Student: The target is the LexA repressor from Caldicellulosiruptor saccharolyticus: MKKQLTKKQEEILEFIKKRIKEKGYPPAVREICEATGLKSTSTVHGHLTRLEKKGYIRRDPSKPRAIEIVDDDFYVHRNVIRLPLVGKVTAGEPILAVENIEDTITLPYDLVGTEDAFLLRVKGDSMIDAGIFDNDIIIVKRQNVAENGDIVVALIDDEATVKRFFKESDHIRLQPENKAMEPIIVKDVKILGKVIGLIRRM

The starting design is this antibody Fv: VH: DVQLQESGPSLVKPSQTLSLTCSVTGDISSFFEWSWIRKFPGNRLEYMGFVDDEGRSYYNPSLKSRISITRDTSKNQYYLDLNSVTTEDTATYYCANDILDYWGQGTLVTVSA VL: DIVLTQSPATLSVTPGNSVSLSCRASQSVRNLLHWYQQKSHESPRLLIKYISNLESGIPSRFSGSGSGTDFTLSINSVETEDFGMYFCQQARYDPDTFGGGTKLEIK

Backbone model:
């Protein structure tokens, strides 16, 4: 029972959808003219008004380029990535084993930059001076190496810990970013990944 | 600036075809569908259907077997034909543009023996 | 078809008082709800589009509110020129449907 579109209105709607998927913002009216073969911008505005009245788009006349697609499914597929939220890290198990995954969270791909990542909920205060607080969700790029100054997820005594990594002449220093806490000094450490982002619900 | 004017007979006999014309003047370059709406004697409004600038039509399912909406773009005229009328088709008939912000003045059509 | 139920059917008011007219949809029409005024011997006139957007030339004493299924047209300080019929219309689903109307008349 949705409102019927003319063939030209379907073309315009599909072009708008395509541009938002490709570029992240809607096309200018002149670009719609060129893509659909319409000769004037007033004709395009007429079609856009009709698409809006039929409920396929929404516009804010106070904002330039504020065309929004009215279709919840449309936005689900634009450059997103689904990442596992790891709830438990067990020594001897792959970090992404099904039993370790607590949830799955969808994020914009541009925020993460890699498909080889996971999320971990922070427990404790060891990184408060780096702005990472208890109950934050950190975005972790999976890797087994680290560079000096990286914030890493490392496995110590069969538990995951979040620290700043330093390779020094004869040891590895895992530095808390908390003035009240002492560094962890080890000869070797298993790196689970590098912290590349943070999600905090206020 | 845009004006719509309905014309046609004011009296039609039962079982005949009600035929109306909508004549449009002014700048219509931004309008792509032309609608017919009717208002019954109880103040009930019914959307009847439209014809678009590609010649496609939509008809209210309640009228689908009896209604035809067509156009003559060379005259800027749009036509309503409603077949097999009964006294229940007595109404004021309006044409309007596609978003219903421009309406004709309306024409009363009485269906009576 | 989407049924729009307007209430009251008739509303008598003394000029200068304010009124509210109700429109209820049988299912959500999102913001695709419009209001029309029709005076005696005239064509319907678009007053408000998209629930709350006043059409050009409509006095500011008219306003619209609501969401989804429940909508209200308000007239602050009714004037004698406001008497007539008021219709809501949904445009989300084909066919477009109209409410049964509210007659606003002088008390």

How does it sit?

Tutor: Every structure and binding effect here is computed, and none is measured. Numbering runs sequentially along each chain, and binder residues are marked heavy or light.

The heavy chain meets a target helix, with heavy Phe32 against Thr43, Gly46, His47 and Arg50. Heavy Asp98 and heavy Glu33 form salt bridges with target Arg50 and Lys54. Light Asp94 and light Asp96 pair with Lys3 in the target's N-terminal loop.

Student: For the first step, how would you classify heavy p.Phe32Tyr with light p.Arg92Tyr?

Tutor: Affinity-reducing, as predicted. Heavy Phe32 rests on the helix, while light Arg92 only grazes the target's N-terminus. The variant has no reliable pose. The added hydroxyl may crowd the helix, but either mutation could be responsible.

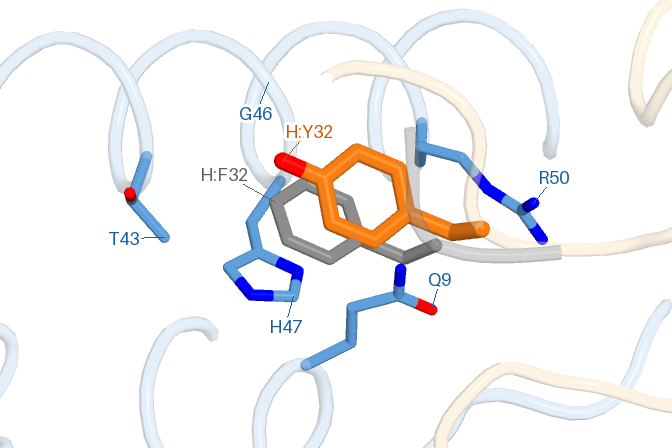
Heavy p.Phe32Tyr near target Thr43, His47 and Arg50, with the old side chain gray, the new one orange and target residues blue. Each close-up shows one of several predicted models, with close polar atoms joined by dashes; some don't hold up in repeat predictions, and the text doesn't count them.

Student: What happens with heavy p.Glu54Asp, p.Ser57Thr and p.Ile99Leu?

Tutor: Predicted binding increases greatly, making this the best design so far. Heavy Leu99 keeps isoleucine's contacts with target Thr49 and Lys53, adds Arg50, and forms a backbone hydrogen bond to Lys53. Heavy Thr57 gains a backbone bond to target Gln4, where serine had no lasting contact. Heavy Asp54 still touches target Lys7 but loses glutamate's hydrogen bonds. Leucine may fit the helix better, though no mutation is tested alone.

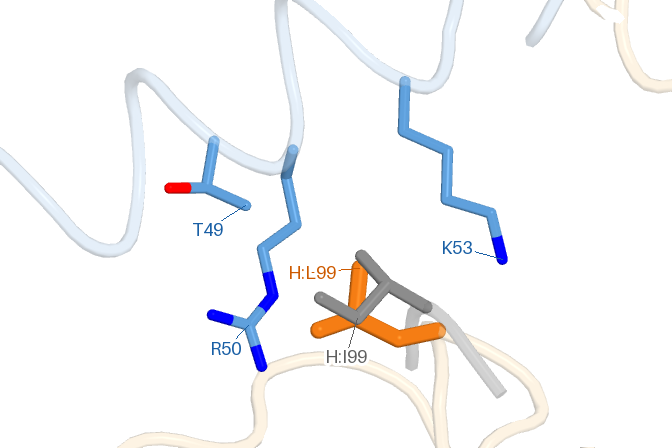
Heavy p.Ile99Leu beside target Thr49, Arg50 and Lys53.

Student: Is light p.Asp94Asn worse than that design?

Tutor: Yes, far worse in the prediction. Asparagine still lies against target Lys3, but the salt bridge goes, as do hydrogen bonds to the Met1 and Gln4 backbones. The two side chains are similar in size, which suggests the charge anchors this loop.

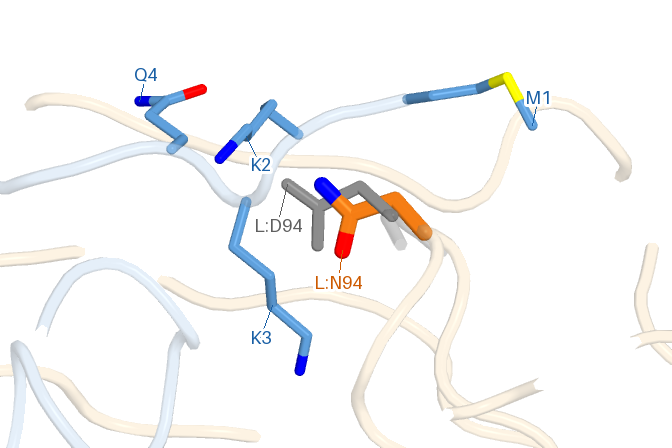
Light p.Asp94Asn beside target Met1 through Gln4.

Student: Would switching to heavy p.Ser30Asp improve things?

Tutor: No, it's a lateral change by prediction. Both residues bond to target Arg50 through their backbone, so the side chain probably matters little.

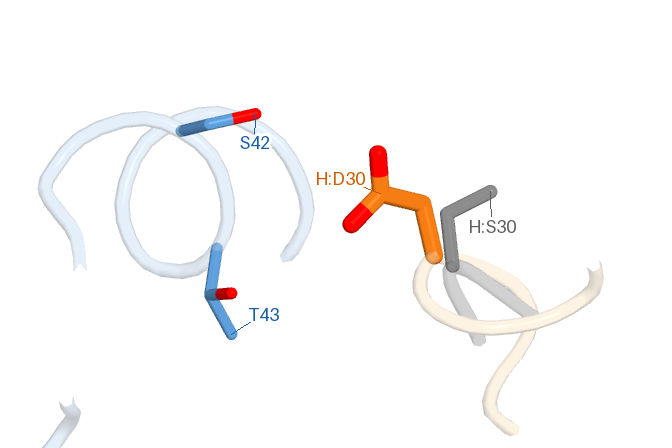
Heavy p.Ser30Asp near target Ser42 and Thr43.

Student: Is binding enhanced by heavy p.Ser30Asp together with heavy p.Arg56Asn and p.Asp98Phe?

Tutor: No, predicted binding is sharply diminished, and no dependable pose emerges. Heavy Arg56, by now paired with target Glu10, and heavy Asp98, paired with target Arg50, both lose their charges. Since the position 30 mutation is neutral alone, those losses are the likelier cause.

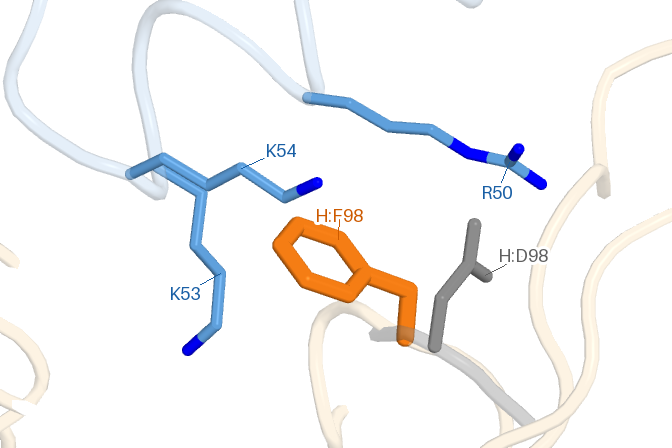
Heavy p.Asp98Phe near target Arg50, Lys53 and Lys54.

Student: How would you classify light p.Asn31Asp?

Tutor: Neutral in the model. Asparagine has no stable contact, and aspartate only brushes target Arg58, so it is not kept.

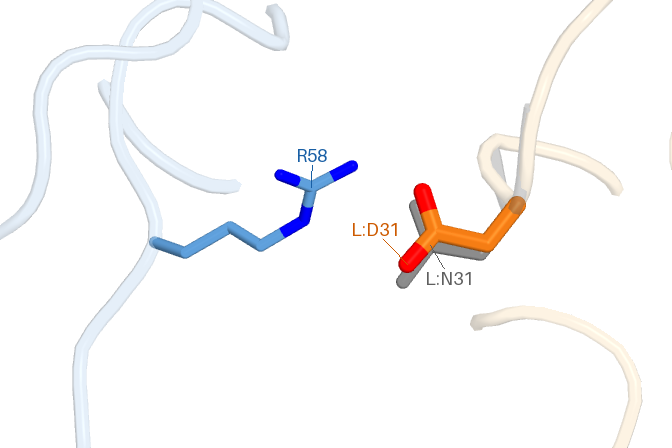
Light p.Asn31Asp near target Arg58.

Student: What does heavy p.Asp54Tyr do?

Tutor: Computed binding decreases steeply. Aspartate sits against target Lys7, whereas tyrosine leaves the pose uncertain. A bulky neutral ring may suit this lysine-rich spot less than a small acid does.

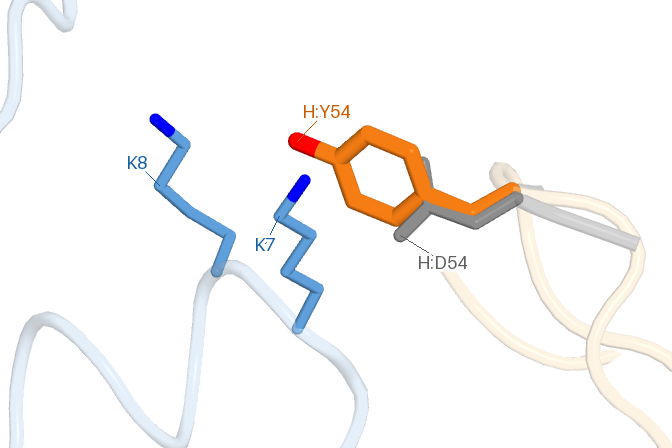
Heavy p.Asp54Tyr near target Lys7 and Lys8.

Student: Is heavy p.Glu33Tyr with heavy p.Tyr58Glu worse than the best design so far?

Tutor: Yes, it is predicted to be much worse. Heavy Glu33 touches target Thr6 and pairs with Lys54, while heavy Tyr58 just skims target Gln4. The variant cannot be placed reliably. Losing the salt bridge is a plausible cause, though the mutations aren't separated.

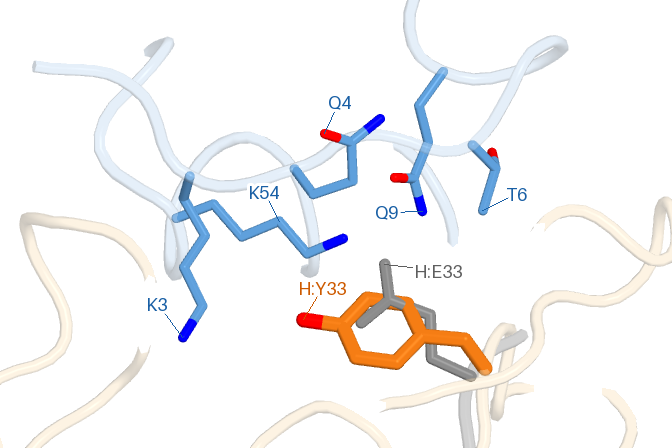
Heavy p.Glu33Tyr near target Lys3, Thr6 and Lys54.

Student: Would heavy p.Asp98Lys, heavy p.Leu100Gln and light p.Ala91Gln be an improvement?

Tutor: No, a large predicted setback, again without a trustworthy pose. Heavy Leu100 and light Ala91 have little or no target contact, but lysine replaces the acidic partner of target Arg50. Repulsion could contribute, as could either glutamine.

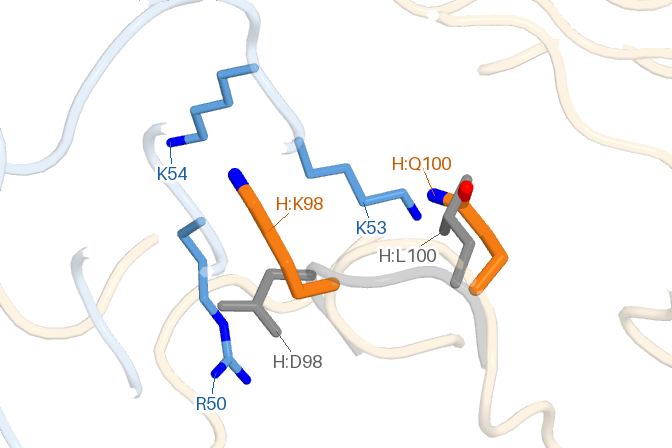
Heavy p.Asp98Lys and p.Leu100Gln laid onto the earlier design's pose, near target Arg50, Lys53 and Lys54.

Student: Does light p.Asp94Glu enhance binding?

Tutor: Yes, predicted binding is enhanced, and the mutation is carried forward. Glutamate keeps the salt bridge to target Lys3 and the bonds to Met1 and Gln4. Its extra reach may ease the geometry, but these unchanged contacts don't explain the gain. Heavy Asp54 adds a bond to the target Lys7 backbone, though it also does so in the asparagine variant.

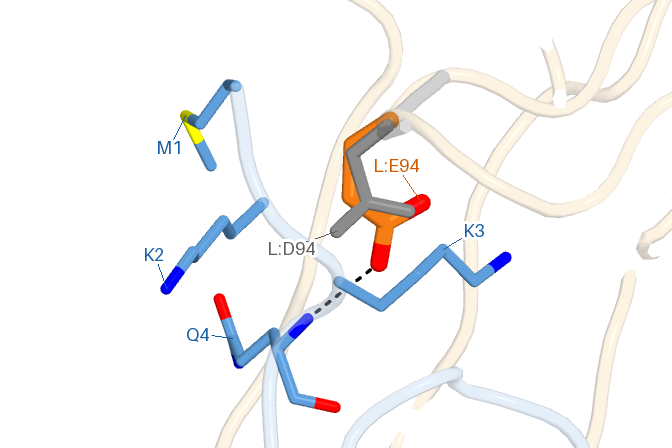
Light p.Asp94Glu beside target Met1 through Gln4.

Student: On this new background, how does heavy p.Ser30Asp classify?

Tutor: Still neutral by prediction. The backbone bond to target Arg50 persists, and serine stays.

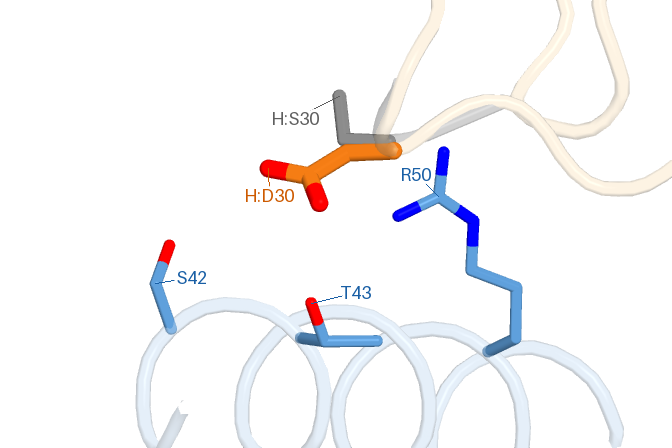
Heavy p.Ser30Asp near target Ser42, Thr43 and Arg50.

Student: What happens with light p.Arg30Trp and p.Ala91Gly?

Tutor: Modelled binding increases, giving a new best design so far. Light Arg30 only grazes target Gly55 and Val70, whereas tryptophan settles against Val70. Light Gly91, like alanine, makes only faint contact, and heavy Asp54 loses its backbone bond to target Lys7. A broad ring on a hydrophobic valine could explain the gain, but glycine may share the credit.

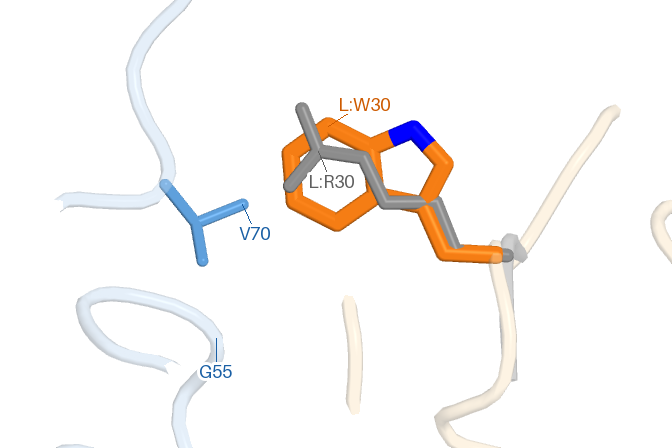
Light p.Arg30Trp near target Gly55 and Val70.

Student: Is heavy p.Tyr58Leu with light p.Glu94Asp worse?

Tutor: No, their predicted binding is comparable, and neither mutation is kept. Leucine sits closer against target Gln4 than tyrosine does, and aspartate retains glutamate's contacts. Small opposing effects might cancel.

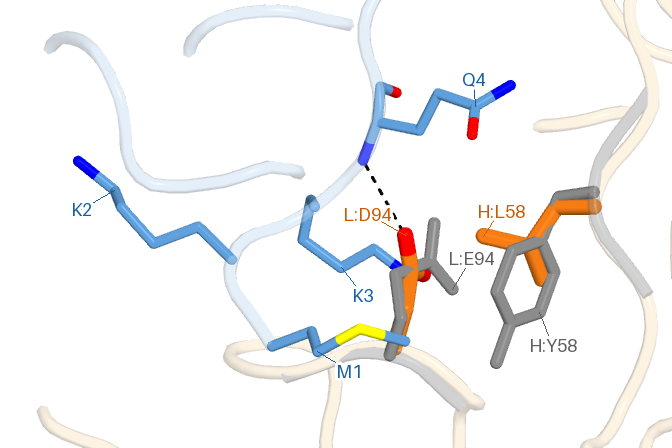
Light p.Glu94Asp and heavy p.Tyr58Leu beside target Met1 through Gln4.

Student: Would combining heavy p.Ser30Asp, heavy p.Tyr58Leu and light p.Asn31Asp help?

Tutor: No, the prediction is a sideways move. Heavy Asp30 keeps the backbone bond, heavy Leu58 meets target Gln4, and light Asp31 now forms a salt bridge with target Arg58. Such a bridge may barely repay the cost of shedding water.

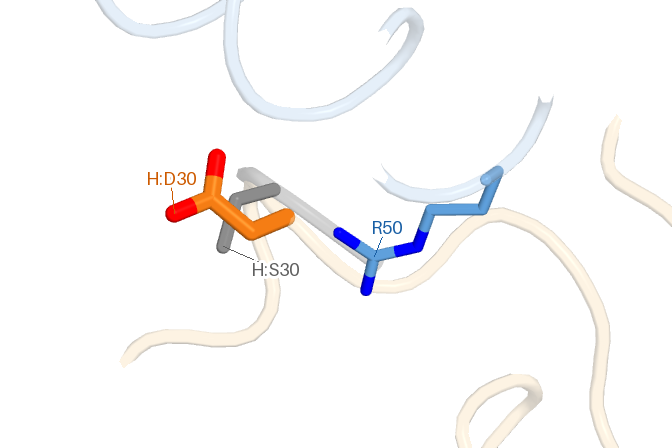
Heavy p.Ser30Asp near target Arg50.

Student: Is binding enhanced by heavy p.Ser30Asn with light p.Leu32Met and p.Arg92Trp?

Tutor: No, it is expected to fall sharply. Heavy Asn30 keeps the bond to target Arg50. Light Met32 and light Trp92 turn faint contacts into firmer ones, with target Lys53 and Gly55 respectively, but light Trp30 loses target Val70. The new bulk may displace it.

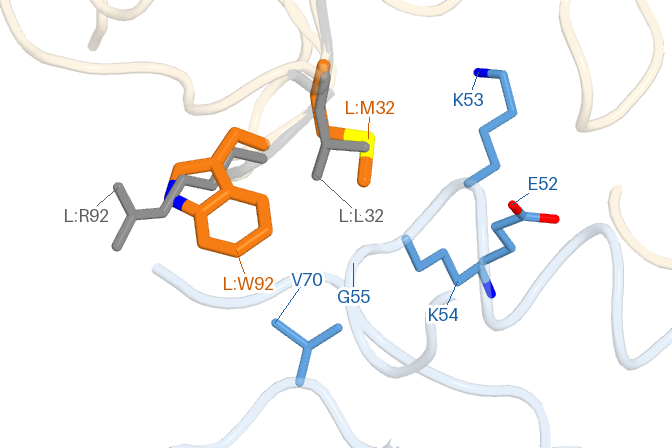
Light p.Arg92Trp and p.Leu32Met near target Lys53, Gly55 and Val70.

Student: How would you classify light p.Tyr93Arg?

Tutor: Computed as neutral, so tyrosine stays. Its ring lies on target Met1, while arginine only brushes Met1, Lys2, Lys3 and Asp72. Heavy Tyr58 picks up target Met1, perhaps compensating.

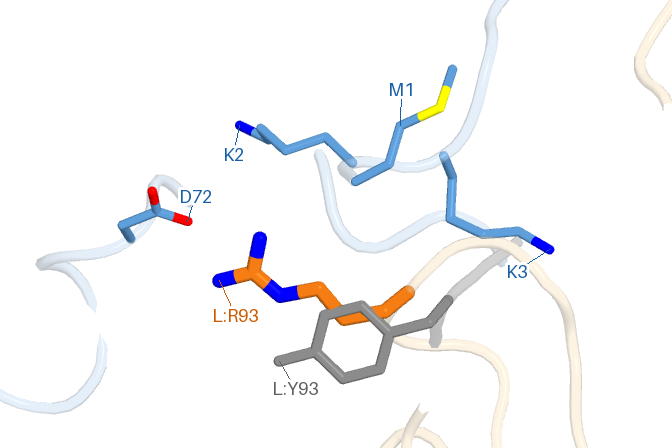
Light p.Tyr93Arg near target Met1, Lys2, Lys3 and Asp72.

Student: What happens with heavy p.Ser30Asn, p.Arg56Lys and p.Tyr58Arg?

Tutor: Predicted binding decreases. Heavy Asn30 keeps its backbone bond. Heavy Lys56 gives up arginine's salt bridge with target Glu10, instead meeting Gln4 and the Leu5 backbone. Heavy Arg58 gains contacts with target Met1 and Gln4, but heavy Thr57 loses its bond to Gln4, and other contacts shift. The new contacts apparently don't repay the losses, though no single cause is isolated.

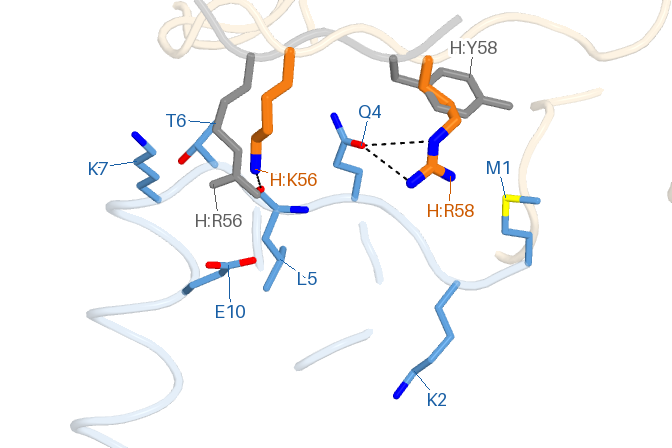
Heavy p.Arg56Lys and p.Tyr58Arg near target Met1, Gln4, Leu5 and Glu10.

Student: Which design comes out best overall?

Tutor: The one carrying heavy p.Glu54Asp, p.Ser57Thr and p.Ile99Leu with light p.Arg30Trp, p.Ala91Gly and p.Asp94Glu. It has a confidently modelled interface and is predicted to bind far better than the start: VH: DVQLQESGPSLVKPSQTLSLTCSVTGDISSFFEWSWIRKFPGNRLEYMGFVDDDGRTYYNPSLKSRISITRDTSKNQYYLDLNSVTTEDTATYYCANDLLDYWGQGTLVTVSA VL: DIVLTQSPATLSVTPGNSVSLSCRASQSVWNLLHWYQQKSHESPRLLIKYISNLESGIPSRFSGSGSGTDFTLSINSVETEDFGMYFCQQGRYEPDTFGGGTKLEIK

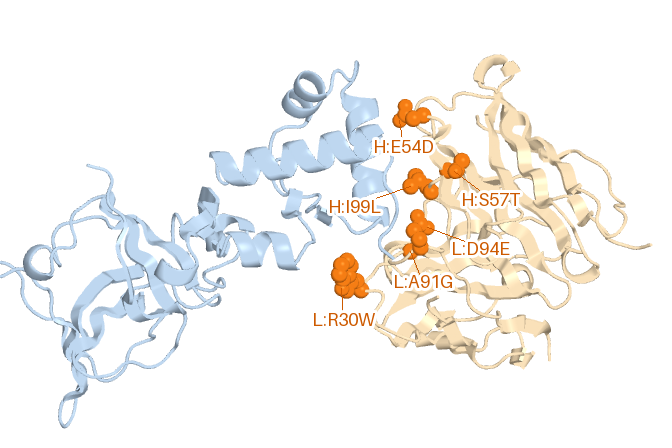
The final complex, with the target pale blue, the binder pale orange and side chains that differ from the start as orange spheres.

Student: So what does this target want from a binder?

Tutor: The predictions favor acids facing its basic residues: heavy Asp98 at Arg50, heavy Glu33 at Lys54, and light Glu94 and Asp96 at Lys3. Heavy Arg56 supplies the opposite pairing with target Glu10. They also favor designs with heavy Phe32 and Leu99 against the helix, heavy Thr57 beside target Gln4, and light Trp30 on target Val70, although those preferences come from combined mutations.

Heavy 30 and light 31 tolerate aspartate without predicted benefit, and light 93 tolerates arginine. The clearest things to avoid are removing the charge at light 94 and putting tyrosine at heavy 54. The predictions also disfavor combinations that replace the heavy chain's salt-bridging residues or add bulk at light 32 and 92, even when new contacts appear.